# Editing a minibinder against an immunoglobulin V-set domain

The starting design was an 82-residue minibinder with three helices, set against an immunoglobulin V-set domain-containing protein from Neognathae. All structures and binding effects described here were predicted by computation, and none was measured.

Target sequence: MRPSNLLQLSQKSQSFLTFLSPGPKASGIVEQAPLYVNPQQGQSVNITCALKTPHEDEGIYLLKTHVQPEQVLYVSSQNASTVSPAFANRLEYSKEGKKIVITLHNLWRNDSDVYVCAGVVKNSSFLSASRSGTMMLIKGILLLVQS

Starting design: DENEEFLEQMPEMMEEMKEEYIEENPEEKEEAEEFAKEKKEEYDELLKEYKELKKEGASEEEIMEIEHEMRSVGVDFFSKLQ

The two are predicted to dock like this:
Amino acid sequence: MRPSNLLQLSQKSQSFLTFLSPGPKASGIVEQAPLYVNPQQGQSVNITCALKTPHEDEGIYLLKTHVQPEQVLYVSSQNASTVSPAFANRLEYSKEGKKIVITLHNLWRNDSDVYVCAGVVKNSSFLSASRSGTMMLIKGILLLVQS
Amino acid sequence: DENEEFLEQMPEMMEEMKEEYIEENPEEKEEAEEFAKEKKEEYDELLKEYKELKKEGASEEEIMEIEHEMRSVGVDFFSKLQ
């Protein structure tokens, strides 16, 4: 299977924009928050994603994108979901229509990454990604020389 | 622009996290400082280029690509020093 502008989870060294879209998409149709979070190891974080398109969607992805795009979560518009093995038992979500709140629990240092929400819009069959994602940087618990 | 403000604050965040790492791992101070210097220089070059591209009215695609590169340097930095 060659790399394409469709989802390519096992390939690497692709341009971020090339992976997610056949052309540049200022993804005003995907809003994501927060922009940045710096939890301590063991803590939990919420990521909020919203599709702002009048068109019907087919689903929402959450991706880790630092080294290579990898799926963390997919939730279809019909609420079928797939959670990556790396987050099995550590992920919850609540989806209402085109908005999803994803909670990642028990974070550890390998979870540091840029997490990007991407929507699947029915009429285009392309992924549309949030502009910036959420940069998650996990602090080690041991750093705490409490003063 | 919230995204731009965040990217401009990254060098301070990198410095703060380096200091926290060294406090917890004092025996690695010299290696951490060298690594941090290299990554901060890489980031500062990208930040300069980013500001020039915005000033010149570069395409949205060019802007988004460099923003992603900047975030990737940040993750590399923090992944090493955590």

Helix 3 of the binder made most of the contacts. Near its beginning, E61 rested on target P24, M64 lay against target L17 and R131, and E67 formed a salt bridge with that same arginine. Further along, binder H68 met target F16 and T65, R71 reached target V114 and S132, and V75 sat among target H66, D113 and M135. Binder D76 hydrogen-bonded to target H66, and F78 leaned on target M135 and L137. Helix 1 added a hydrophobic patch, with F6, M10 and M13 together covering target L35, Y36 and M135.

1. The E67K mutant was far less likely to bind than the starting design, by the model. The glutamate on helix 3 had paired with target R131, and with lysine there, the binder could not be placed on the target with any confidence. That left no new contacts to inspect, but a reasonable inference is that a positive side chain was repelled by the arginine. The starting design remained the running best.

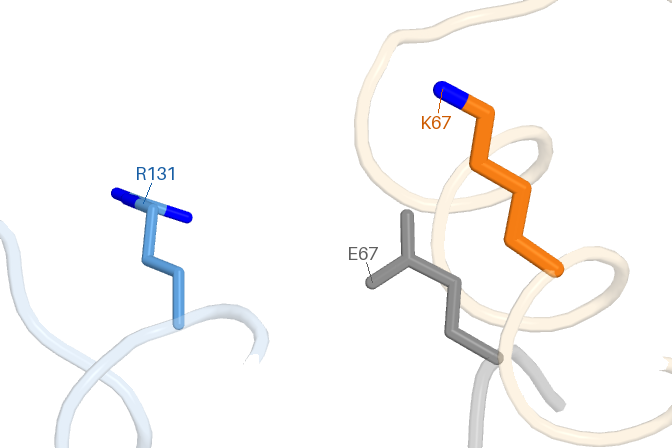
The E67K edit beside target R131, with the old side chain in gray, the new one in orange and the target in blue. In every panel, a dashed line is a polar contact in that particular model; a bond that most other predictions lack is treated as absent in the text.

2. R71N, in the middle of helix 3, was predicted to bind more weakly. The arginine had lain against target V114 and S132 and hydrogen-bonded to the S132 backbone. Asparagine touched target V114 and M135 but made no such bond, and the binder shifted, losing contacts with target P24 and L17. Although asparagine can donate hydrogen bonds, it was probably too short to reach the same backbone.

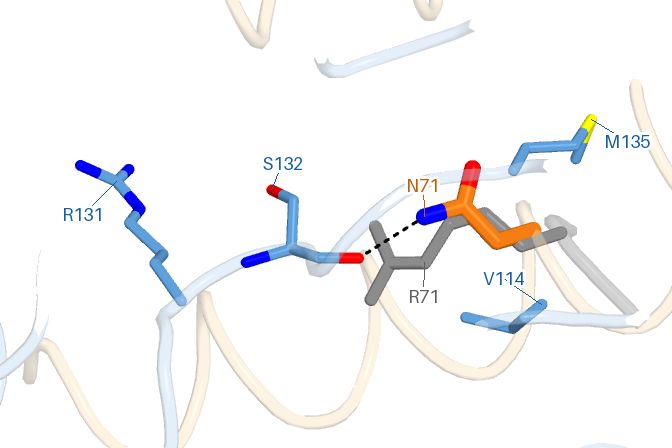
The R71N edit with target V114, R131, S132 and M135.

3. With M17L on helix 1, the model made binding less likely. The methionine had only grazed target N38, and leucine found no lasting partner. Elsewhere, binder E2 gained a contact with target L35, while binder E61 and M64 lost theirs with target P24 and L17. The contacts at the edited position do not explain the decline.

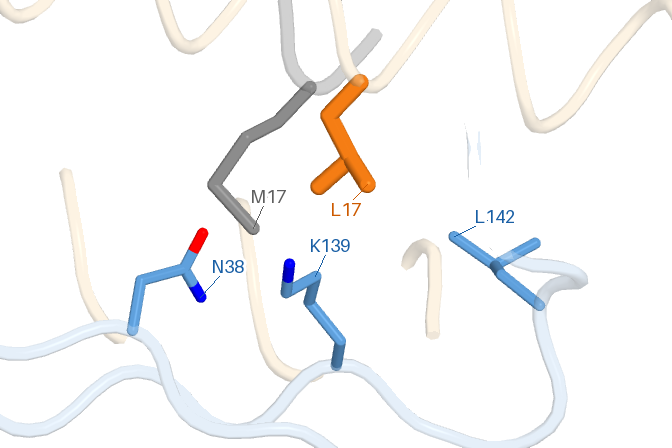
The M17L edit with target N38, K139 and L142.

4. M64E, on helix 3, also weakened predicted binding. Glutamate traded the methionine's packing against target L17 and R131 for a salt bridge with R131. The binder moved, its E67 lost its own bridge to that arginine, and its M13 and E61 left target Y36 and P24. The new charge pair seems merely to have replaced an existing one, at the cost of nonpolar contact.

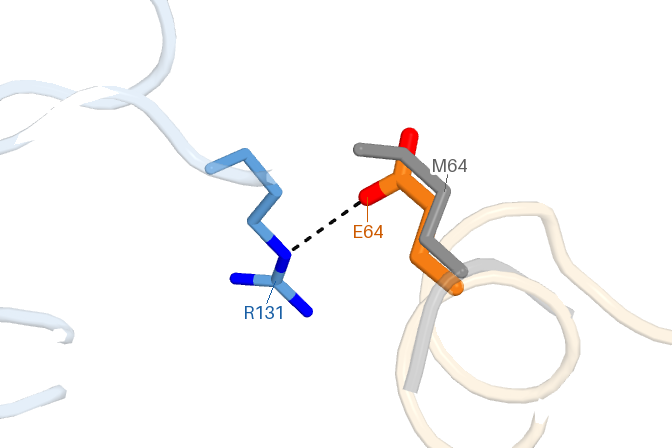
The M64E edit beside target R131, with the old binder laid onto the new pose.

5. The E60D mutant was predicted to bind about as well as the running best and was not kept. Both acids, early in helix 3, only brushed target R131. Shortening a marginal side chain while preserving its charge apparently mattered little, even though neighbouring binder E61 lost its contact with target P24.

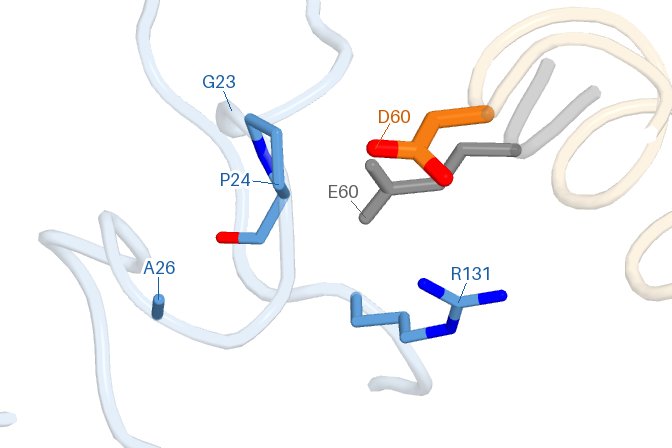
The E60D edit with target G23, P24, A26 and R131.

6. V75R gave a mutant that was less likely to bind, by the model. The valine on helix 3 had fitted among target H66, D113 and M135. Arginine hydrogen-bonded to target T65 and lay against H66 and V114, but the binder now sat in a different pose. A long, charged side chain probably could not be housed where the compact valine had been.

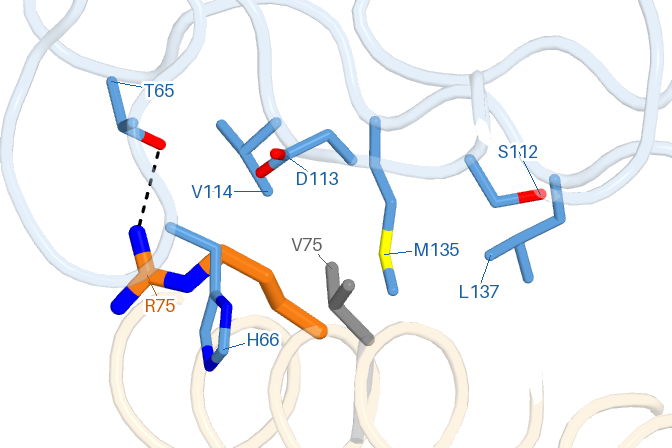
The V75R edit with target T65, H66, S112, D113, V114, M135 and L137.

7. V75W, at the same position, was likewise predicted to bind more weakly. Tryptophan kept the valine's partners and added target V67, S112, V114 and L137. The binder shifted, however, and despite new contacts elsewhere, helix 1 lost ground: F6 and M10 came off target M135, and N3 lost its hydrogen bond to target S132. Taken with the arginine mutant, this suggests that room here was limited, so a large side chain gained contacts by displacing others.

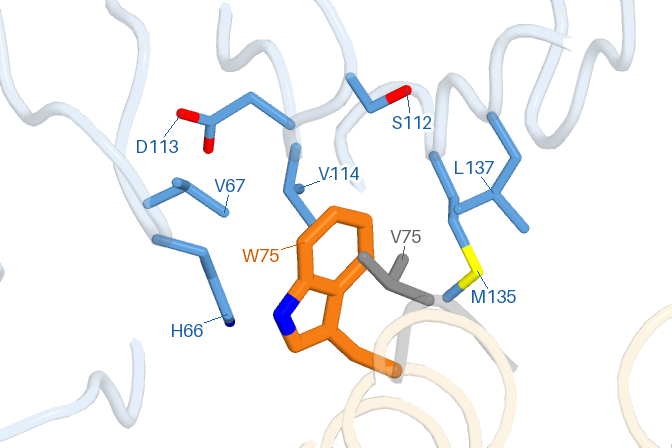
The V75W edit with target H66, V67, S112, D113, V114, M135 and L137.

8. E24A left predicted binding essentially unchanged, and the starting design stayed the running best. The glutamate on helix 1 had rested on target L142, whereas alanine held no steady contact. Binder M17 picked up target K139, binder M64 exchanged target L17 for L20, and binder E61 left target P24. The contact with L142 therefore looked dispensable.

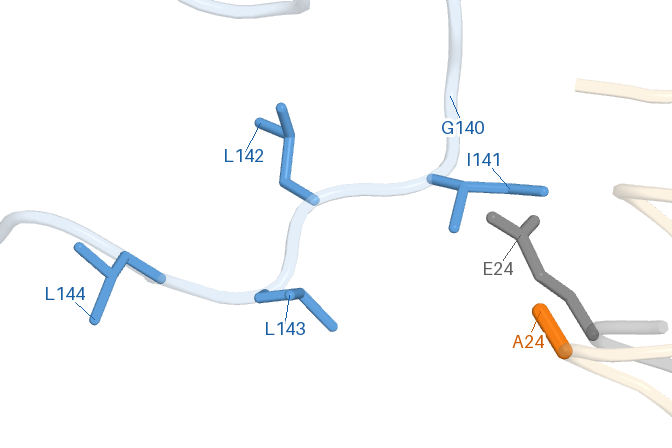
The E24A edit with target G140, I141, L142, L143 and L144.

9. The M64F mutant was predicted to bind far more tightly and became the running best. Phenylalanine retained the methionine's contacts with target L17 and R131 and also reached L20, P22 and A129. Binder D1 gained a salt bridge with target R131, and binder E2 and E60 met target L35 and K25, while the contacts of binder N3 and E61 with target S132 and P24 were lost. A flat, rigid ring probably filled this largely nonpolar patch better than a flexible methionine. The same preference for nonpolar bulk would account for the weaker prediction with glutamate.

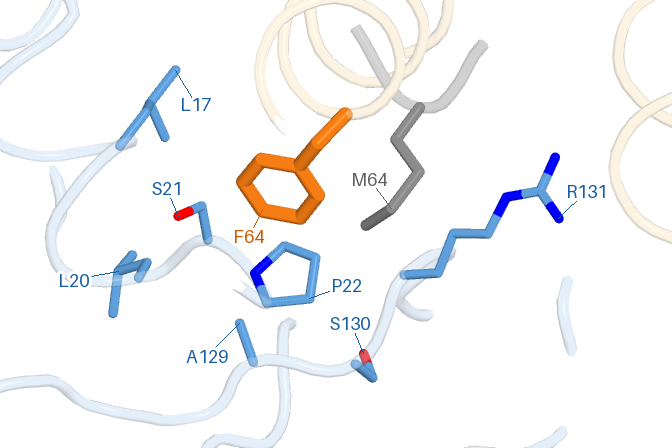
The M64F edit with target L17, L20, S21, P22, A129, S130 and R131.

10. R71L, made on the design carrying M64F, was far less likely to bind, by the model. Like asparagine before it, leucine touched target V114 and M135 but lost the hydrogen bond to the S132 backbone. The pose shifted, binder F64 exchanged target L17 for A26, and binder E2 and E60 let go of target L35 and K25. Since neither a polar nor a hydrophobic replacement served, the position seemed to need arginine's combination of reach and hydrogen bonding.

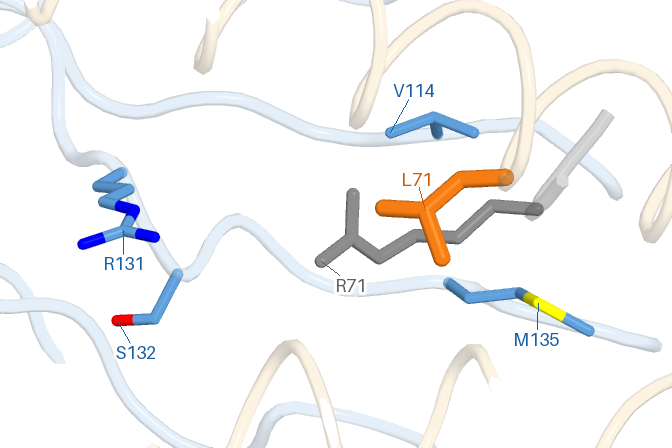
The R71L edit with target V114, R131, S132 and M135.

11. S79K, near the end of helix 3, tightened predicted binding and joined M64F in the running best. Serine had scarcely reached target S112, while lysine lay along it and hydrogen-bonded to its backbone. Binder F78 also gained a contact with target S112, although binder F64 lost target L17. Lysine's length probably let it span a gap that serine could not, and it did so without forming a salt bridge.

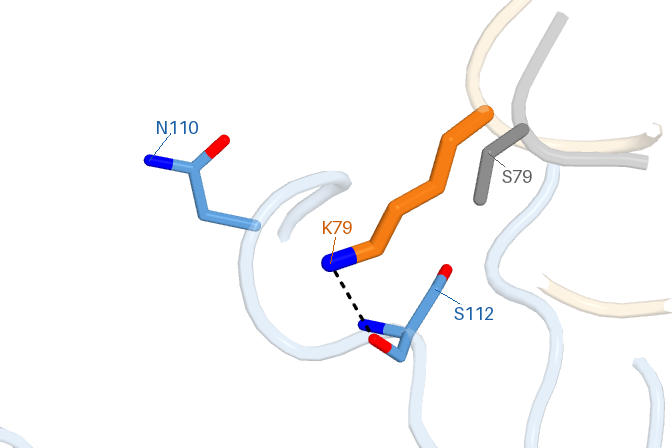
The S79K edit with target N110 and S112.

12. The E67A mutant was about as likely to bind as the running best, by the model, and was not carried forward. Alanine gave up the salt bridge to target R131. Binder D1 lost its bridge too, and binder R71 lost a hydrogen bond to the R131 backbone. In possible compensation, binder E60 formed a new bridge to that arginine, and the like charge of binder K54 was no longer close to it. The E67 bridge was thus expendable in this design, which suggests that E67K had suffered mainly from the added positive charge.

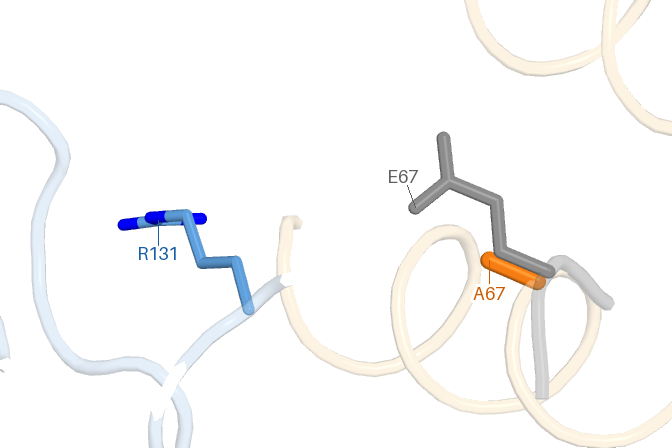
The E67A edit beside target R131.

13. E49I made no appreciable difference to predicted binding and was set aside. Neither glutamate nor isoleucine at this helix 2 position held a steady contact with the target, so the added hydrophobic surface presumably had nothing to engage. Binder F64 regained target L17 without evident benefit.

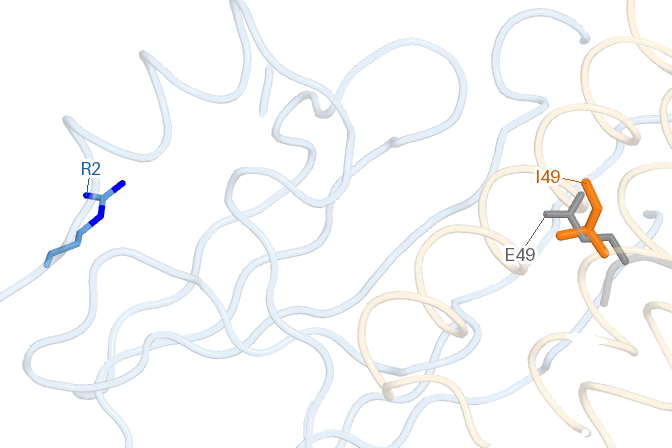
The E49I edit with target R2.

14. With E60S, predicted binding again stayed about level, and the running best stood. By now the glutamate lay against target P24 and K25 and hydrogen-bonded to the K25 backbone. Serine only skimmed target P22, and binder F78 lost its contact with target S112. The hold on this target loop apparently added little, a reminder that a hydrogen bond seen in a model need not be an important one.

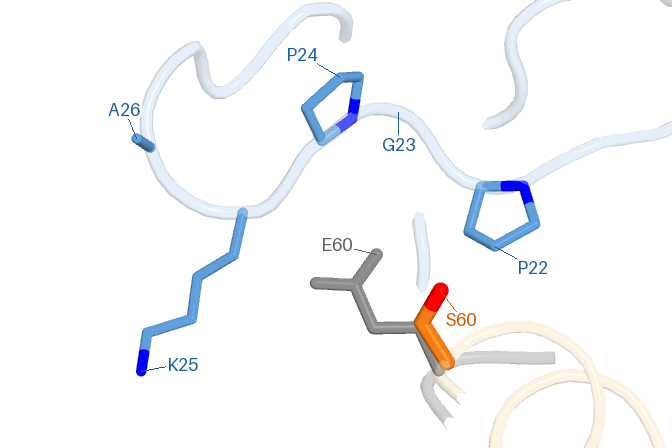
The E60S edit with target P22, G23, P24, K25 and A26.

15. E23L, on helix 1, was predicted to bind much as the running best did and was not adopted. Neither side chain made a lasting contact with the target, and no contacts changed elsewhere. This fits a position outside the interface, where swapping charge for nonpolar bulk has little to act on.

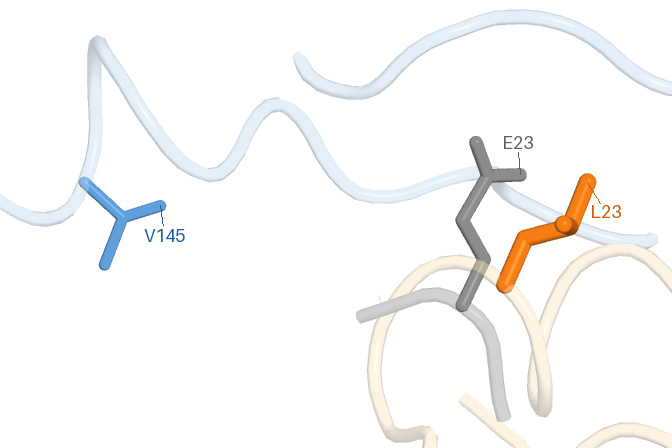
The E23L edit with target V145.

16. The E2Q mutant was neither clearly more nor less likely to bind, by the model, so the glutamate stayed. At the start of helix 1, both the acid and its neutral amide made only glancing contact with target L35, and the charge seemed unimportant. Binder K79 lost its packing against target S112 at no clear cost.

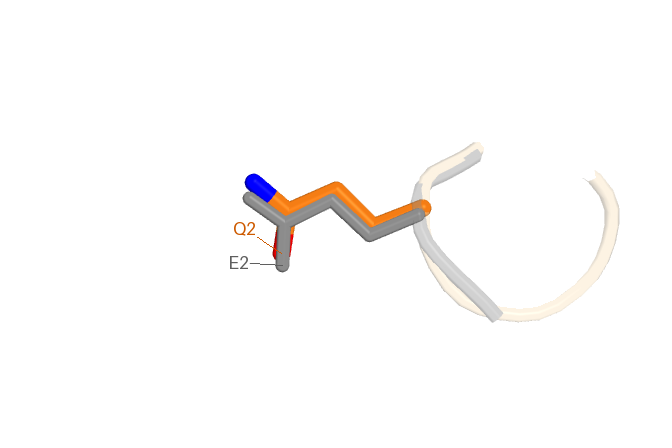
The E2Q edit, with no target residue near enough to be drawn.

17. F78L, late in helix 3, was predicted to bind far more weakly. The phenylalanine had spread across target S112, L137 and I138, whereas leucine reached only L137. No contacts changed elsewhere, which points to a local loss of packing. Hydrophobicity alone was apparently insufficient, and this surface probably called for the breadth of the aromatic ring.

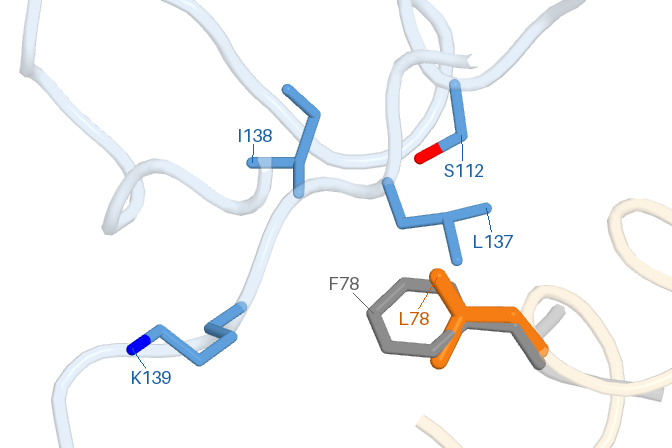
The F78L edit with target S112, L137, I138 and K139.

18. E69Y left the modelled likelihood of binding about where it was and was not kept. The glutamate on helix 3 had no steady partner, while tyrosine reached target L9 and K12. Binder F64 regained target L17, but binder D76 lost its hydrogen bond to target H66. The gains and the loss may have cancelled, or the new contacts may simply have been worth little.

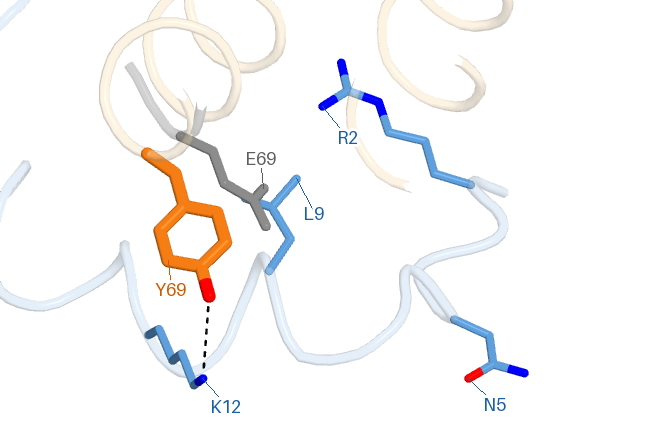
The E69Y edit with target R2, N5, L9 and K12.

19. The E49D mutant was predicted to bind about as tightly as the running best, which stayed in place. Aspartate, like glutamate and isoleucine before it, formed no steady contact from this helix 2 position. The target appeared indifferent to the size and charge of the side chains tried here.

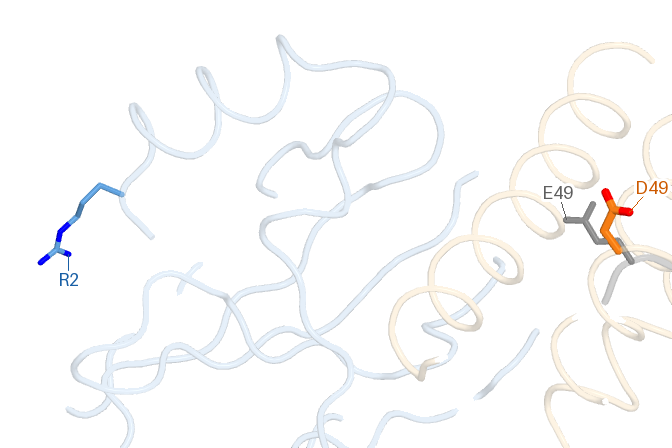
The E49D edit with target R2.

The best design overall carried M64F and S79K, and it was predicted to bind far more tightly than the starting design, with a confidently modelled interface.

Final design: DENEEFLEQMPEMMEEMKEEYIEENPEEKEEAEEFAKEKKEEYDELLKEYKELKKEGASEEEIFEIEHEMRSVGVDFFKKLQ

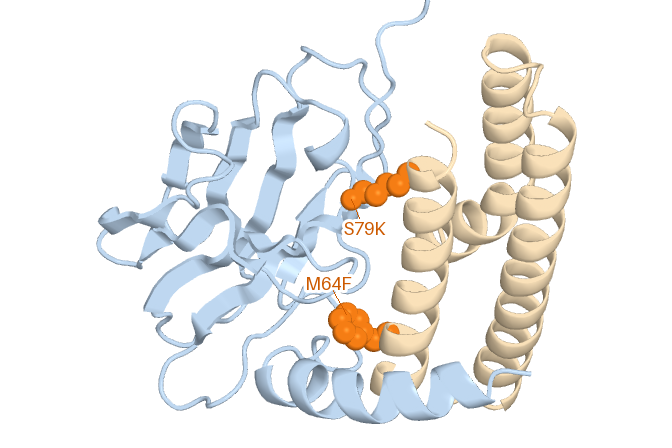
The whole final complex, with the target in pale blue, the binder in pale orange and the side chains changed by M64F and S79K as orange spheres.

For this target, the predictions favor a binder that engages mainly through helix 3, with an aromatic ring toward each end: F64 against target F16, P22, A129 and R131, and F78 across target S112, L137 and I138. They also favor long side chains that can donate hydrogen bonds to the target's backbone, namely R71 to target R131 and S132, and K79 to target S112. Binder position 75 is best kept compact, as valine, beside target H66, D113 and M135. Binder F6, M10, M13, H68 and D76 contacted the target in both the starting and final designs, but they were never edited, so their preferences remain untested.

The predictions argue against a positive charge at binder position 67 beside target R131, an acid at 64, bulky side chains at 75, and smaller replacements at 71 or 78. They also disfavor leucine at binder position 17, for reasons the contacts leave unclear. Binder positions 2, 23, 24, 49, 60 and 69 tolerated the edits tried but gained nothing from them. Overall, the predictions favor side chains that fill out a contact while leaving the binder seated as it was.